Client: Which surface of Ribonuclease P protein component 4 does this nanobody cover? Here are the sequences.

Target: MDNKDAHRIAKKRIEYLLALAESEALRDNFLRGKRYVELARRIGLRTNTSMPKGFMYCRKCLNPLIPGKNCHVRLRSNRVVIHCHNCGNIKRIPYLKEKRKAKKCQGFQEPS

Starting nanobody: EVQLVESGGGLVQAGGSLRLSCVASGIDFGTDRMAWYRQPPGNERDWVATIYRTGTTYADSVKGRFTVSRDNAKNTLYLQMNSLEPEDTATYYCWDFNNEIWGQGTLVTVSS

Structure prediction before any mutation:
Amino acid sequence: MDNKDAHRIAKKRIEYLLALAESEALRDNFLRGKRYVELARRIGLRTNTSMPKGFMYCRKCLNPLIPGKNCHVRLRSNRVVIHCHNCGNIKRIPYLKEKRKAKKCQGFQEPS
Amino acid sequence: EVQLVESGGGLVQAGGSLRLSCVASGIDFGTDRMAWYRQPPGNERDWVATIYRTGTTYADSVKGRFTVSRDNAKNTLYLQMNSLEPEDTATYYCWDFNNEIWGQGTLVTVSS
């Protein structure tokens, strides 16, 4: 098994574990959700495989973040601001992709 | 190139219902985490609801009245809004977590 196969397997395992973390967090099982995030992170570190961009978790306490349950999400000053209620950590995500996509789309008219 | 287009907004009487749509192009969003946000006049954009692969979450102010859903065959995210109140007046936006993009928004006005 070469390194490309190891990365492919690790990516699939990470995605599976994070789906479990999300499912547990949606059921208010945050301790189990955190455990799945920890496991996914360990696999990523061991195999030099990054966590998926769209998965929300607290980088300080490793809880999966579910708006309305264990975090508060606001949009302030062109940033998405996420406040983790477990440890108080604050994450800020810029809007830059929205501005580029909106500008790029002005030339498209079809199809309907 | 990823694009989100909201529609379905309009003027409605208090107690009424509307269904908003967000059509995605350039992605297969059936596995993406998607959300609805709203921006009341003169205020910042606030979170309304999120749909995941395995569940949904809602802001306290809309629980029991709003339902988020999706139709993967049409690449469309929906927000069913029932029992509308004047406080629900806002421009509603959809958000794609993976691509970090917004739509252009659709205005909902709820009159007394």
């Amino acid at each position: 098994m070469d390194n490309k196969d190891a990365h492919r397997i690790a990516k699939k395992r990470i995605e599976y574990l994070l789906a479990l973390a999300e499912s547990e967090a949606l059921r208010d099982n945050f301790l189990r959700g955190k455990r799945y995030v920890e496991l996914a992170r360990r696999i990523g570190l061991r195999t030099n495989t990054s966590m998926p961009k769209g998965f929300m978790y607290c980088r300080k306490c490793l809880n999966p973040l579910i708006p309305g349950k264990n975090c508060h999400v606001r949009l302030r000053s062109n940033r998405v601001v996420i406040h983790c209620h477990n440890c108080g950590n604050i994450k800020r995500i810029p809007y830059l992709k929205e501005k580029r996509k909106a500008k790029k789309c002005q030339g498209f008219q079809e199809p309907s | 190139e990823v694009q989100l287009v909201e529609s379905g907004g309009g003027l409605v009487q208090a107690g009424g219902s509307l269904r908003l749509s967000c059509v995605a192009s350039g992605i297969d969003f059936g596995t993406d985490r998607m959300a609805w946000y709203r921006q009341p006049p003169g205020n910042e954009r606030d979170w309304v609801a999120t749909i995941y692969r395995t569940g949904t979450t809602y802001a306290d102010s809309v629980k029991g009245r709003f339902t988020v859903s999706r139709d993967n065959a049409k690449n469309t995210l929906y927000l069913q809004m029932n029992s509308l109140e004047p406080e629900d007046t806002a421009t509603y936006y959809c958000w794609d977590f993976n691509n970090e993009i917004w739509g252009q928004g659709t205005l909902v006005t709820v009159s007394s």

Consultant: It covers the target's helix around Glu22 and Leu26, loops carrying Phe55, Met56, Ile66 and Pro67, and strands bearing Val73, Leu75 and Val80. The binder's CDR1 and CDR2 meet the helix, while CDR3 and framework side chains reach the strands. Numbering is sequential along each chain, not an antibody scheme. All structures and outcomes here are computed, and none is measured.

Client: The first trial changes the binder's CDR2 with Tyr52Gly + Thr56Ala. How does it fare?

Consultant: Predicted binding is weaker, and the starting design remains the incumbent. Tyr52 lies against the target's Glu22, Leu26 and Ile66, whereas binder Thr56 has no lasting contact. The variant has no reliable placement. Losing the broad ring is the likelier cause, though the changes are not separated.

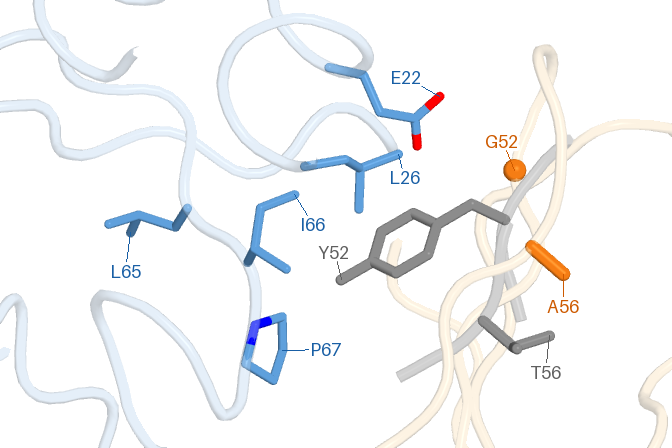
Tyr52Gly + Thr56Ala near target Glu22, Leu26 and Ile66, with old side chains gray, new ones orange and target residues blue. Here and below, any dashes link polar atoms that lie close in one sampled model; only those that persist from model to model count as bonds in the text.

Client: What about Phe97Val + Asn98Val + Asn99Arg in CDR3?

Consultant: Computed binding is essentially unchanged, so the incumbent stays. Phe97 rests on target Met56, while the smaller valine only grazes target Gly54. Position 98 remains marginal, and Arg99 loses the asparagine's backbone hydrogen bond to target Lys97. These contacts appear to matter little here.

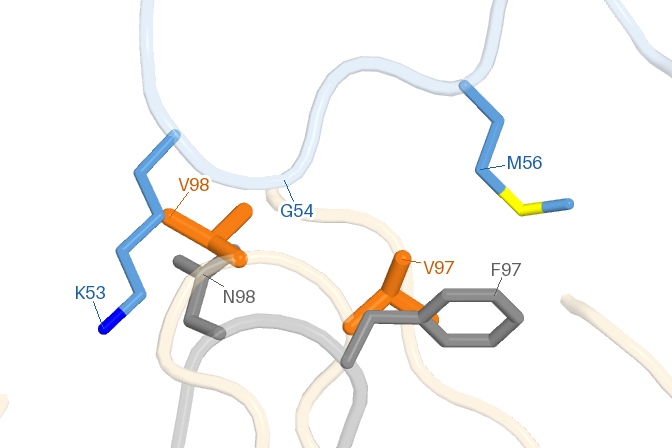
Phe97Val + Asn98Val beside target Lys53, Gly54 and Met56.

Client: And Phe97Tyr + Asn98Arg + Glu100Lys in the same loop?

Consultant: This comes out ahead in the prediction and becomes the incumbent. Tyr97 covers target Gly54 as well as Met56, and Arg98 settles against target Lys53. Where Glu100 only skims the surface, Lys100 lies on target Ile93 and forms a backbone-to-backbone hydrogen bond with Leu96. The loop seems better seated, but no single change can take the credit.

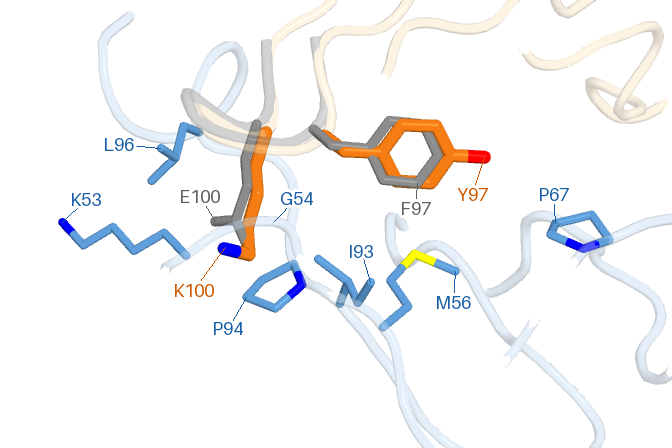
Glu100Lys + Phe97Tyr with target Gly54, Met56, Ile93 and Leu96.

Client: What does Asn99Tyr do in CDR3?

Consultant: It is level by the score and is not kept. In the incumbent, Asn99 merely brushes target Leu96, and tyrosine finds no consistent partner. A large ring presumably adds little without a surface to cover.

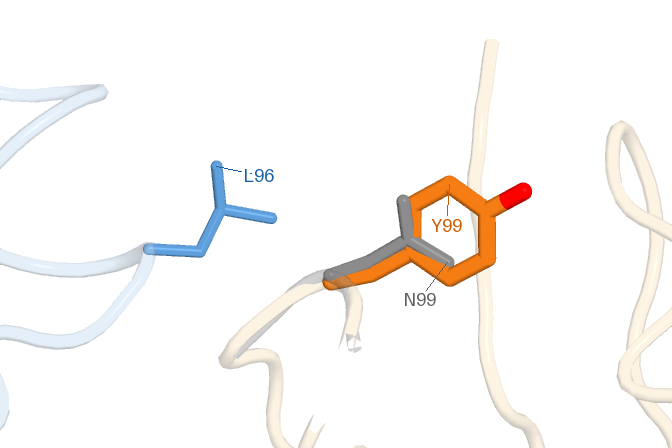
Asn99Tyr near target Leu96.

Client: How about Tyr58Asn in CDR2 with Lys100Trp in CDR3?

Consultant: Tyr58Asn + Lys100Trp makes a far poorer predicted binder. Tryptophan still meets target Ile93, but the hydrogen bond to Leu96 disappears and the nanobody shifts. Asn58 also gives up the tyrosine's faint contact with target Gly68. The bulky indole may displace CDR3, although either change could contribute.

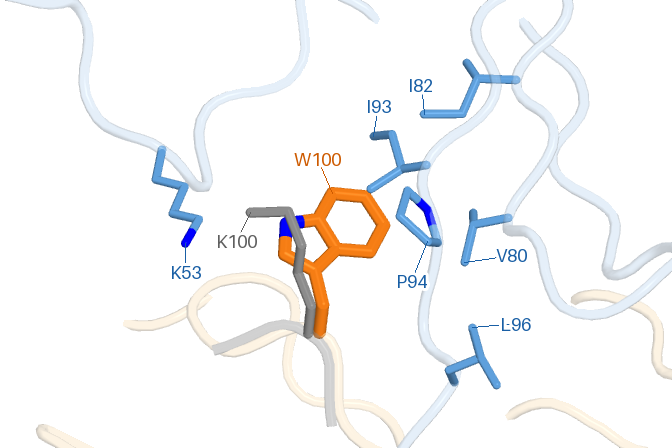
Lys100Trp among target Val80, Ile93, Pro94 and Leu96.

Client: And the neighboring change, Ile101Thr?

Consultant: Predicted binding holds steady, and isoleucine stays. Its light contacts with target Leu96 and Lys97 vanish with the smaller, polar threonine, while binder Arg33 gains packing on target Glu22. Position 101 seems to bear little load.

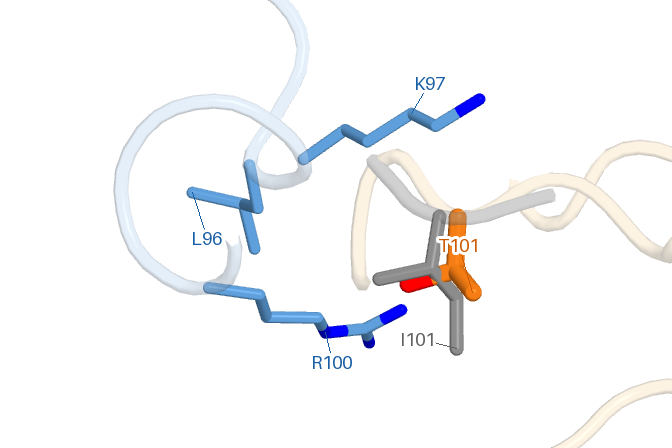
Ile101Thr near target Leu96, Lys97 and Arg100.

Client: What happens with Lys100Met?

Consultant: Computed binding goes down. Methionine preserves both the contact with target Ile93 and the hydrogen bond to Leu96, and even adds packing on Leu96, yet the binder moves. The contacts do not explain the drop, and the incumbent keeps its lysine.

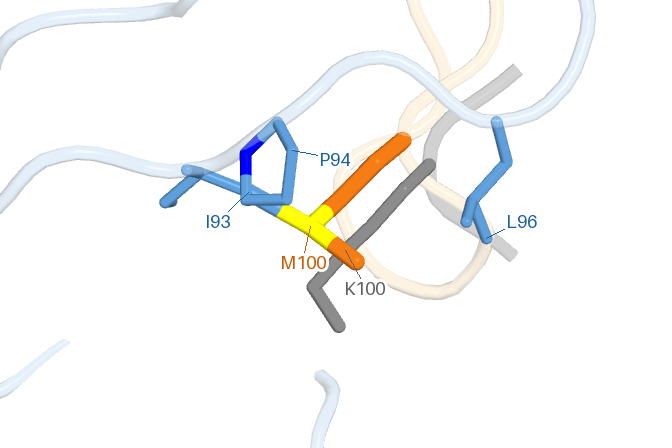
Lys100Met beside target Ile93, Pro94 and Leu96.

Client: How does Arg53Gly in CDR2 compare?

Consultant: It is inferior by the score. Arg53 only grazes the target's Ala19 and Glu22, and glycine makes no regular contact. With so little surface lost, the cost may lie in glycine loosening the loop's backbone.

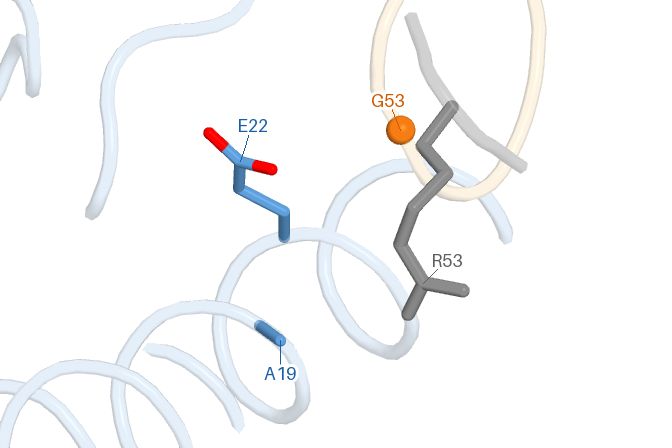
Arg53Gly near target Ala19 and Glu22.

Client: And Thr57Asn, further along CDR2?

Consultant: Predicted binding is stronger, making this the new incumbent. Both residues hydrogen-bond to the backbone of target Pro67 and lie against Lys69, but asparagine also reaches Ile66. Binder Arg33 gains packing on target Glu22 too. The longer amide side chain plausibly fits this loop more fully while keeping the polar link.

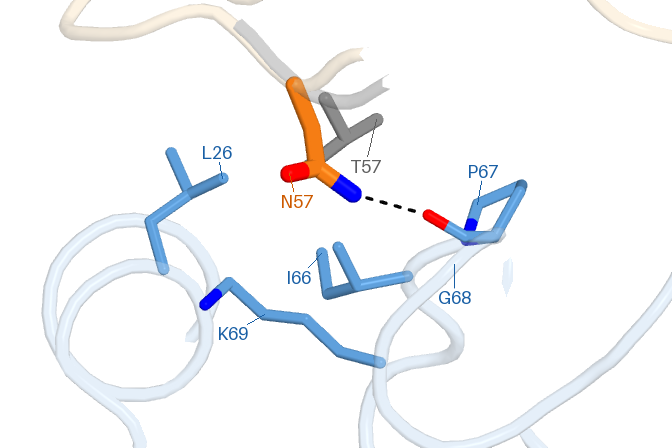
Thr57Asn with target Ile66, Pro67, Gly68 and Lys69.

Client: What about Tyr97Leu in CDR3?

Consultant: The prediction is about even, so tyrosine remains. Leucine covers the same target residues, Gly54 and Met56, although binder Arg33 loses contact with target Phe55. This patch apparently accepts an aliphatic side chain as readily as a ring.

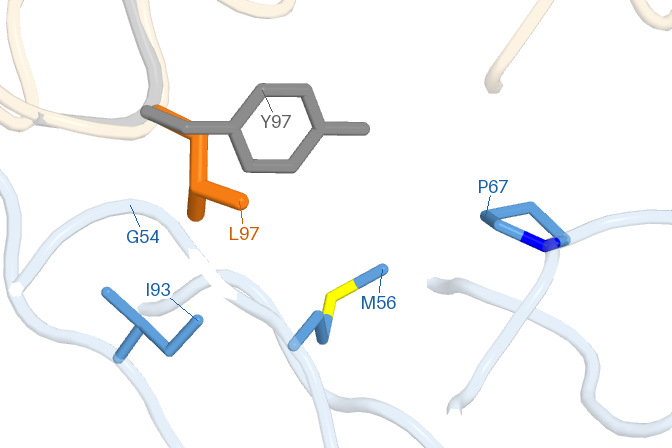
Tyr97Leu beside target Gly54, Met56 and Ile93.

Client: How does Tyr52Arg + Gly55Ser + Tyr97Gly fare?

Consultant: It comes out far behind, with no dependable pose in the prediction. One tyrosine spans target Glu22, Leu26 and Ile66, and the other covers Gly54 and Met56, while binder Gly55 just skims target Leu26. Removing both rings probably undermines two patches at once, though the three changes cannot be disentangled.

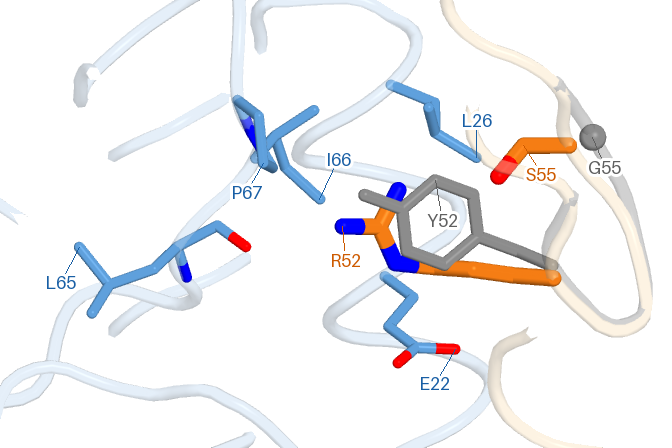
Tyr52Arg + Gly55Ser, laid onto the incumbent's pose, near target Glu22, Leu26 and Ile66.

Client: And Arg33Ser + Thr54Gln, in CDR1 and CDR2?

Consultant: Computed binding goes down sharply. Arg33 forms a salt bridge with target Glu22 and leans on Phe55, and the short, neutral serine does neither. Gln54 loses the threonine's slight touch on target Ser23. Binder Trp102 picks up target Val80, but binder Tyr37 and Asn57 lose target Leu75 and Lys69, respectively. The missing salt bridge is the main suspect.

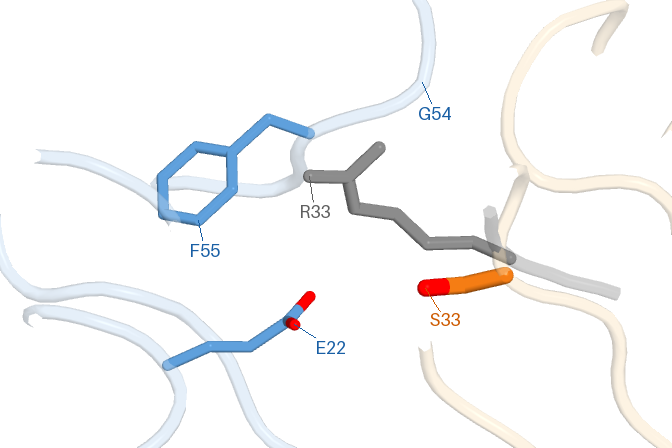
Arg33Ser with target Glu22, Gly54 and Phe55.

Client: What is the outcome of Arg33Asn + Arg53Glu + Arg98Tyr?

Consultant: This is a much poorer predicted binder, and its position on the target is uncertain. Binder Arg53 and Arg98 have only glancing contacts in the incumbent, so losing Arg33's charge pairing with target Glu22 again seems important. Glu53 might also be repelled by that acidic residue.

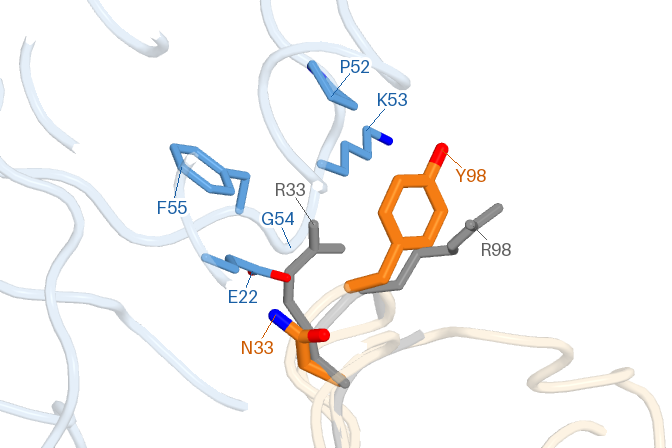
Arg33Asn + Arg98Tyr, laid onto the incumbent's pose, near target Glu22, Lys53 and Phe55.

Client: What does Thr56Arg do in CDR2?

Consultant: It falls behind in the prediction. Like threonine, arginine only brushes target Leu26, so the added charge finds no partner. Framework Tyr37 loses target Leu75, but the local contacts offer no clear reason.

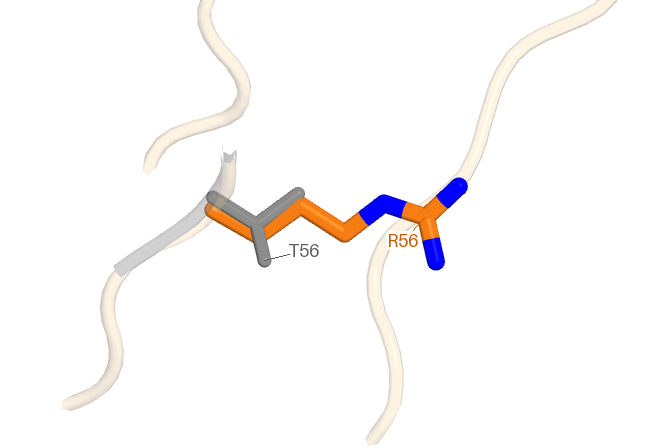
Thr56Arg, with no target residue close enough to be drawn.

Client: How about Trp95Met + Arg98Gln in CDR3?

Consultant: Predicted binding is much weaker. Binder Trp95 sits against the target's Val80 and Tyr95, whereas methionine scarcely reaches Val80. Gln98 does rest on target Gly54, but the nanobody shifts and its Tyr37 leaves target Leu75. A flexible chain may support this hydrophobic patch less well than a flat ring, though the glutamine could share the blame.

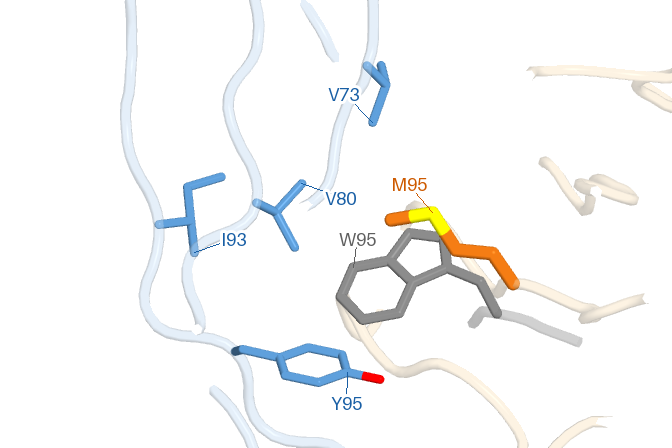
Trp95Met among target Val73, Val80, Ile93 and Tyr95.

Client: And Thr54Val in CDR2?

Consultant: It is superior by the score and takes over as incumbent. Threonine hardly meets target Ser23, while valine nestles against both Glu22 and Ser23. The two side chains are similar in shape, so replacing a hydroxyl with a methyl probably lets this one lie closer to the helix.

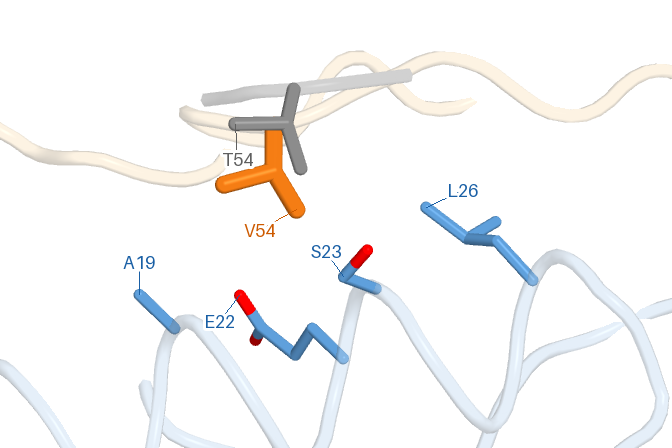
Thr54Val beside target Ala19, Glu22, Ser23 and Leu26.

Client: What about Arg53Ala + Trp95Phe?

Consultant: Computed binding goes up, and both changes enter the incumbent. Phenylalanine retains the contacts with target Val80 and Tyr95, and binder Tyr97 now reaches target Ile93, perhaps because the smaller ring leaves room. Ala53 drops the arginine's faint contacts with target Glu15 and Ala19. That arginine thus looks dispensable, with alanine restraining the backbone more than glycine would. Neither change is tested alone.

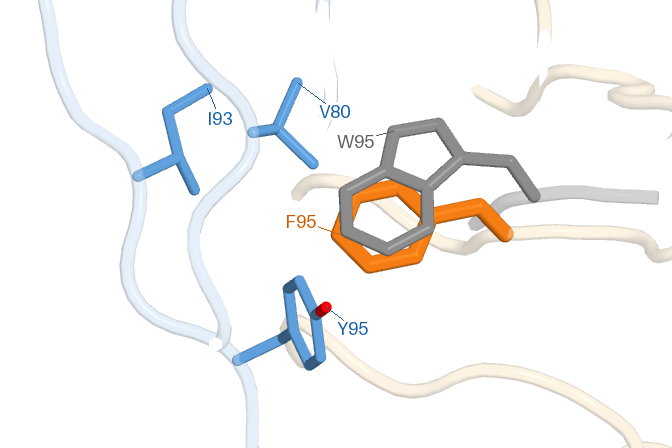
Trp95Phe with target Val80, Ile93 and Tyr95.

Client: How does Thr50Gly + Phe95Leu + Tyr97Glu compare?

Consultant: It is markedly inferior by the score. Leu95 leaves target Val80 and Tyr95 for Phe108, Glu97 only skims the patch that tyrosine covers, and Gly50 loses light contacts with target Met56 and Pro67. The binder shifts, and its framework Glu44 and Asp46 form salt bridges with target Arg76 and Arg74. These apparently cannot offset the lost packing, which includes binder Tyr37 on target Leu75.

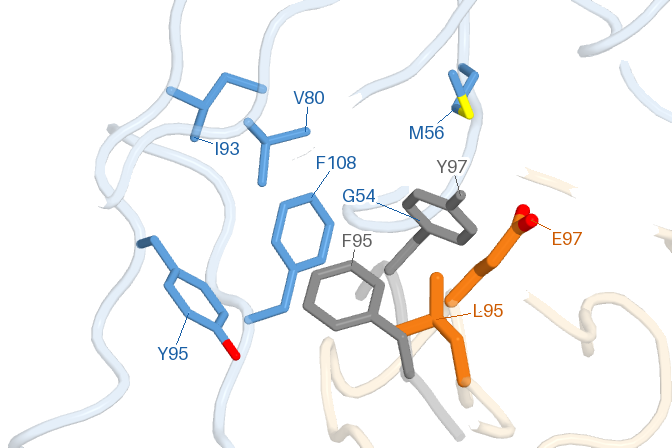
Tyr97Glu + Phe95Leu near target Met56, Val80, Tyr95 and Phe108.

Client: And Asn57Thr + Tyr97Phe, which restores two starting residues?

Consultant: Predicted binding is far weaker. Thr57 touches target Leu26 in place of Ile66 and Lys69, and the hydrogen bond to Pro67 is gone. Phe97 keeps target Met56 but exchanges Gly54 and Ile93 for Pro67. The pose moves, and binder Tyr37, Val54 and Lys100 each lose a contact. Since leucine is tolerated at 97 earlier, the missing hydroxyl alone is a doubtful explanation.

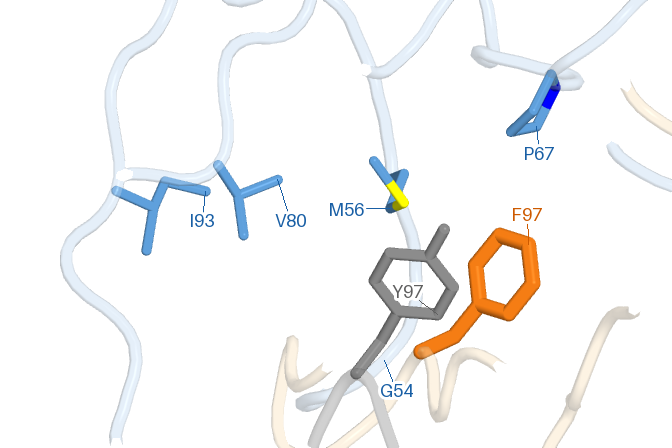
Tyr97Phe beside target Gly54, Met56, Pro67 and Ile93.

Client: Which design is best overall?

Consultant: The incumbent, carrying Arg53Ala + Thr54Val + Thr57Asn + Trp95Phe + Phe97Tyr + Asn98Arg + Glu100Lys. It is a far better predicted binder than the start, with a confidently modelled interface.

Final nanobody: EVQLVESGGGLVQAGGSLRLSCVASGIDFGTDRMAWYRQPPGNERDWVATIYAVGTNYADSVKGRFTVSRDNAKNTLYLQMNSLEPEDTATYYCFDYRNKIWGQGTLVTVSS

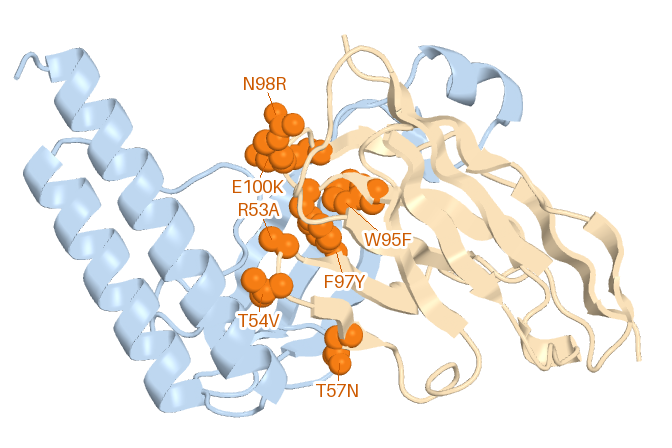
The final complex, with the target pale blue, the binder pale orange and side chains that differ from the start as orange spheres.

Client: So what does this target want from a binder?

Consultant: Around the target's helix, the predictions favor binder Arg33 pairing with Glu22, binder Tyr52 spanning Glu22, Leu26 and Ile66, and a small hydrophobic valine at binder position 54. Binder Asn57 suits the target loop, hydrogen-bonding to Pro67's backbone.

In CDR3 they favor an aromatic ring at 95 against target Val80 and Tyr95, tyrosine or leucine at 97 over target Met56, and lysine at 100 along target Ile93, with its backbone bonded to Leu96. Positions 99 and 101 look tolerant. Framework Tyr37, Arg45, Trp47 and Trp102 cover the target's Leu75 and Pro67 regions, although no trial changes them.

The predictions disfavor glycine at binder position 53, arginine at 56 and methionine at 100. On the less certain evidence of combined changes, they also argue against removing Arg33 or the rings at 52 and 95, or placing glutamate at 97 or tryptophan at 100. Every variant noted as shifting the pose comes out behind, even when it gains new contacts.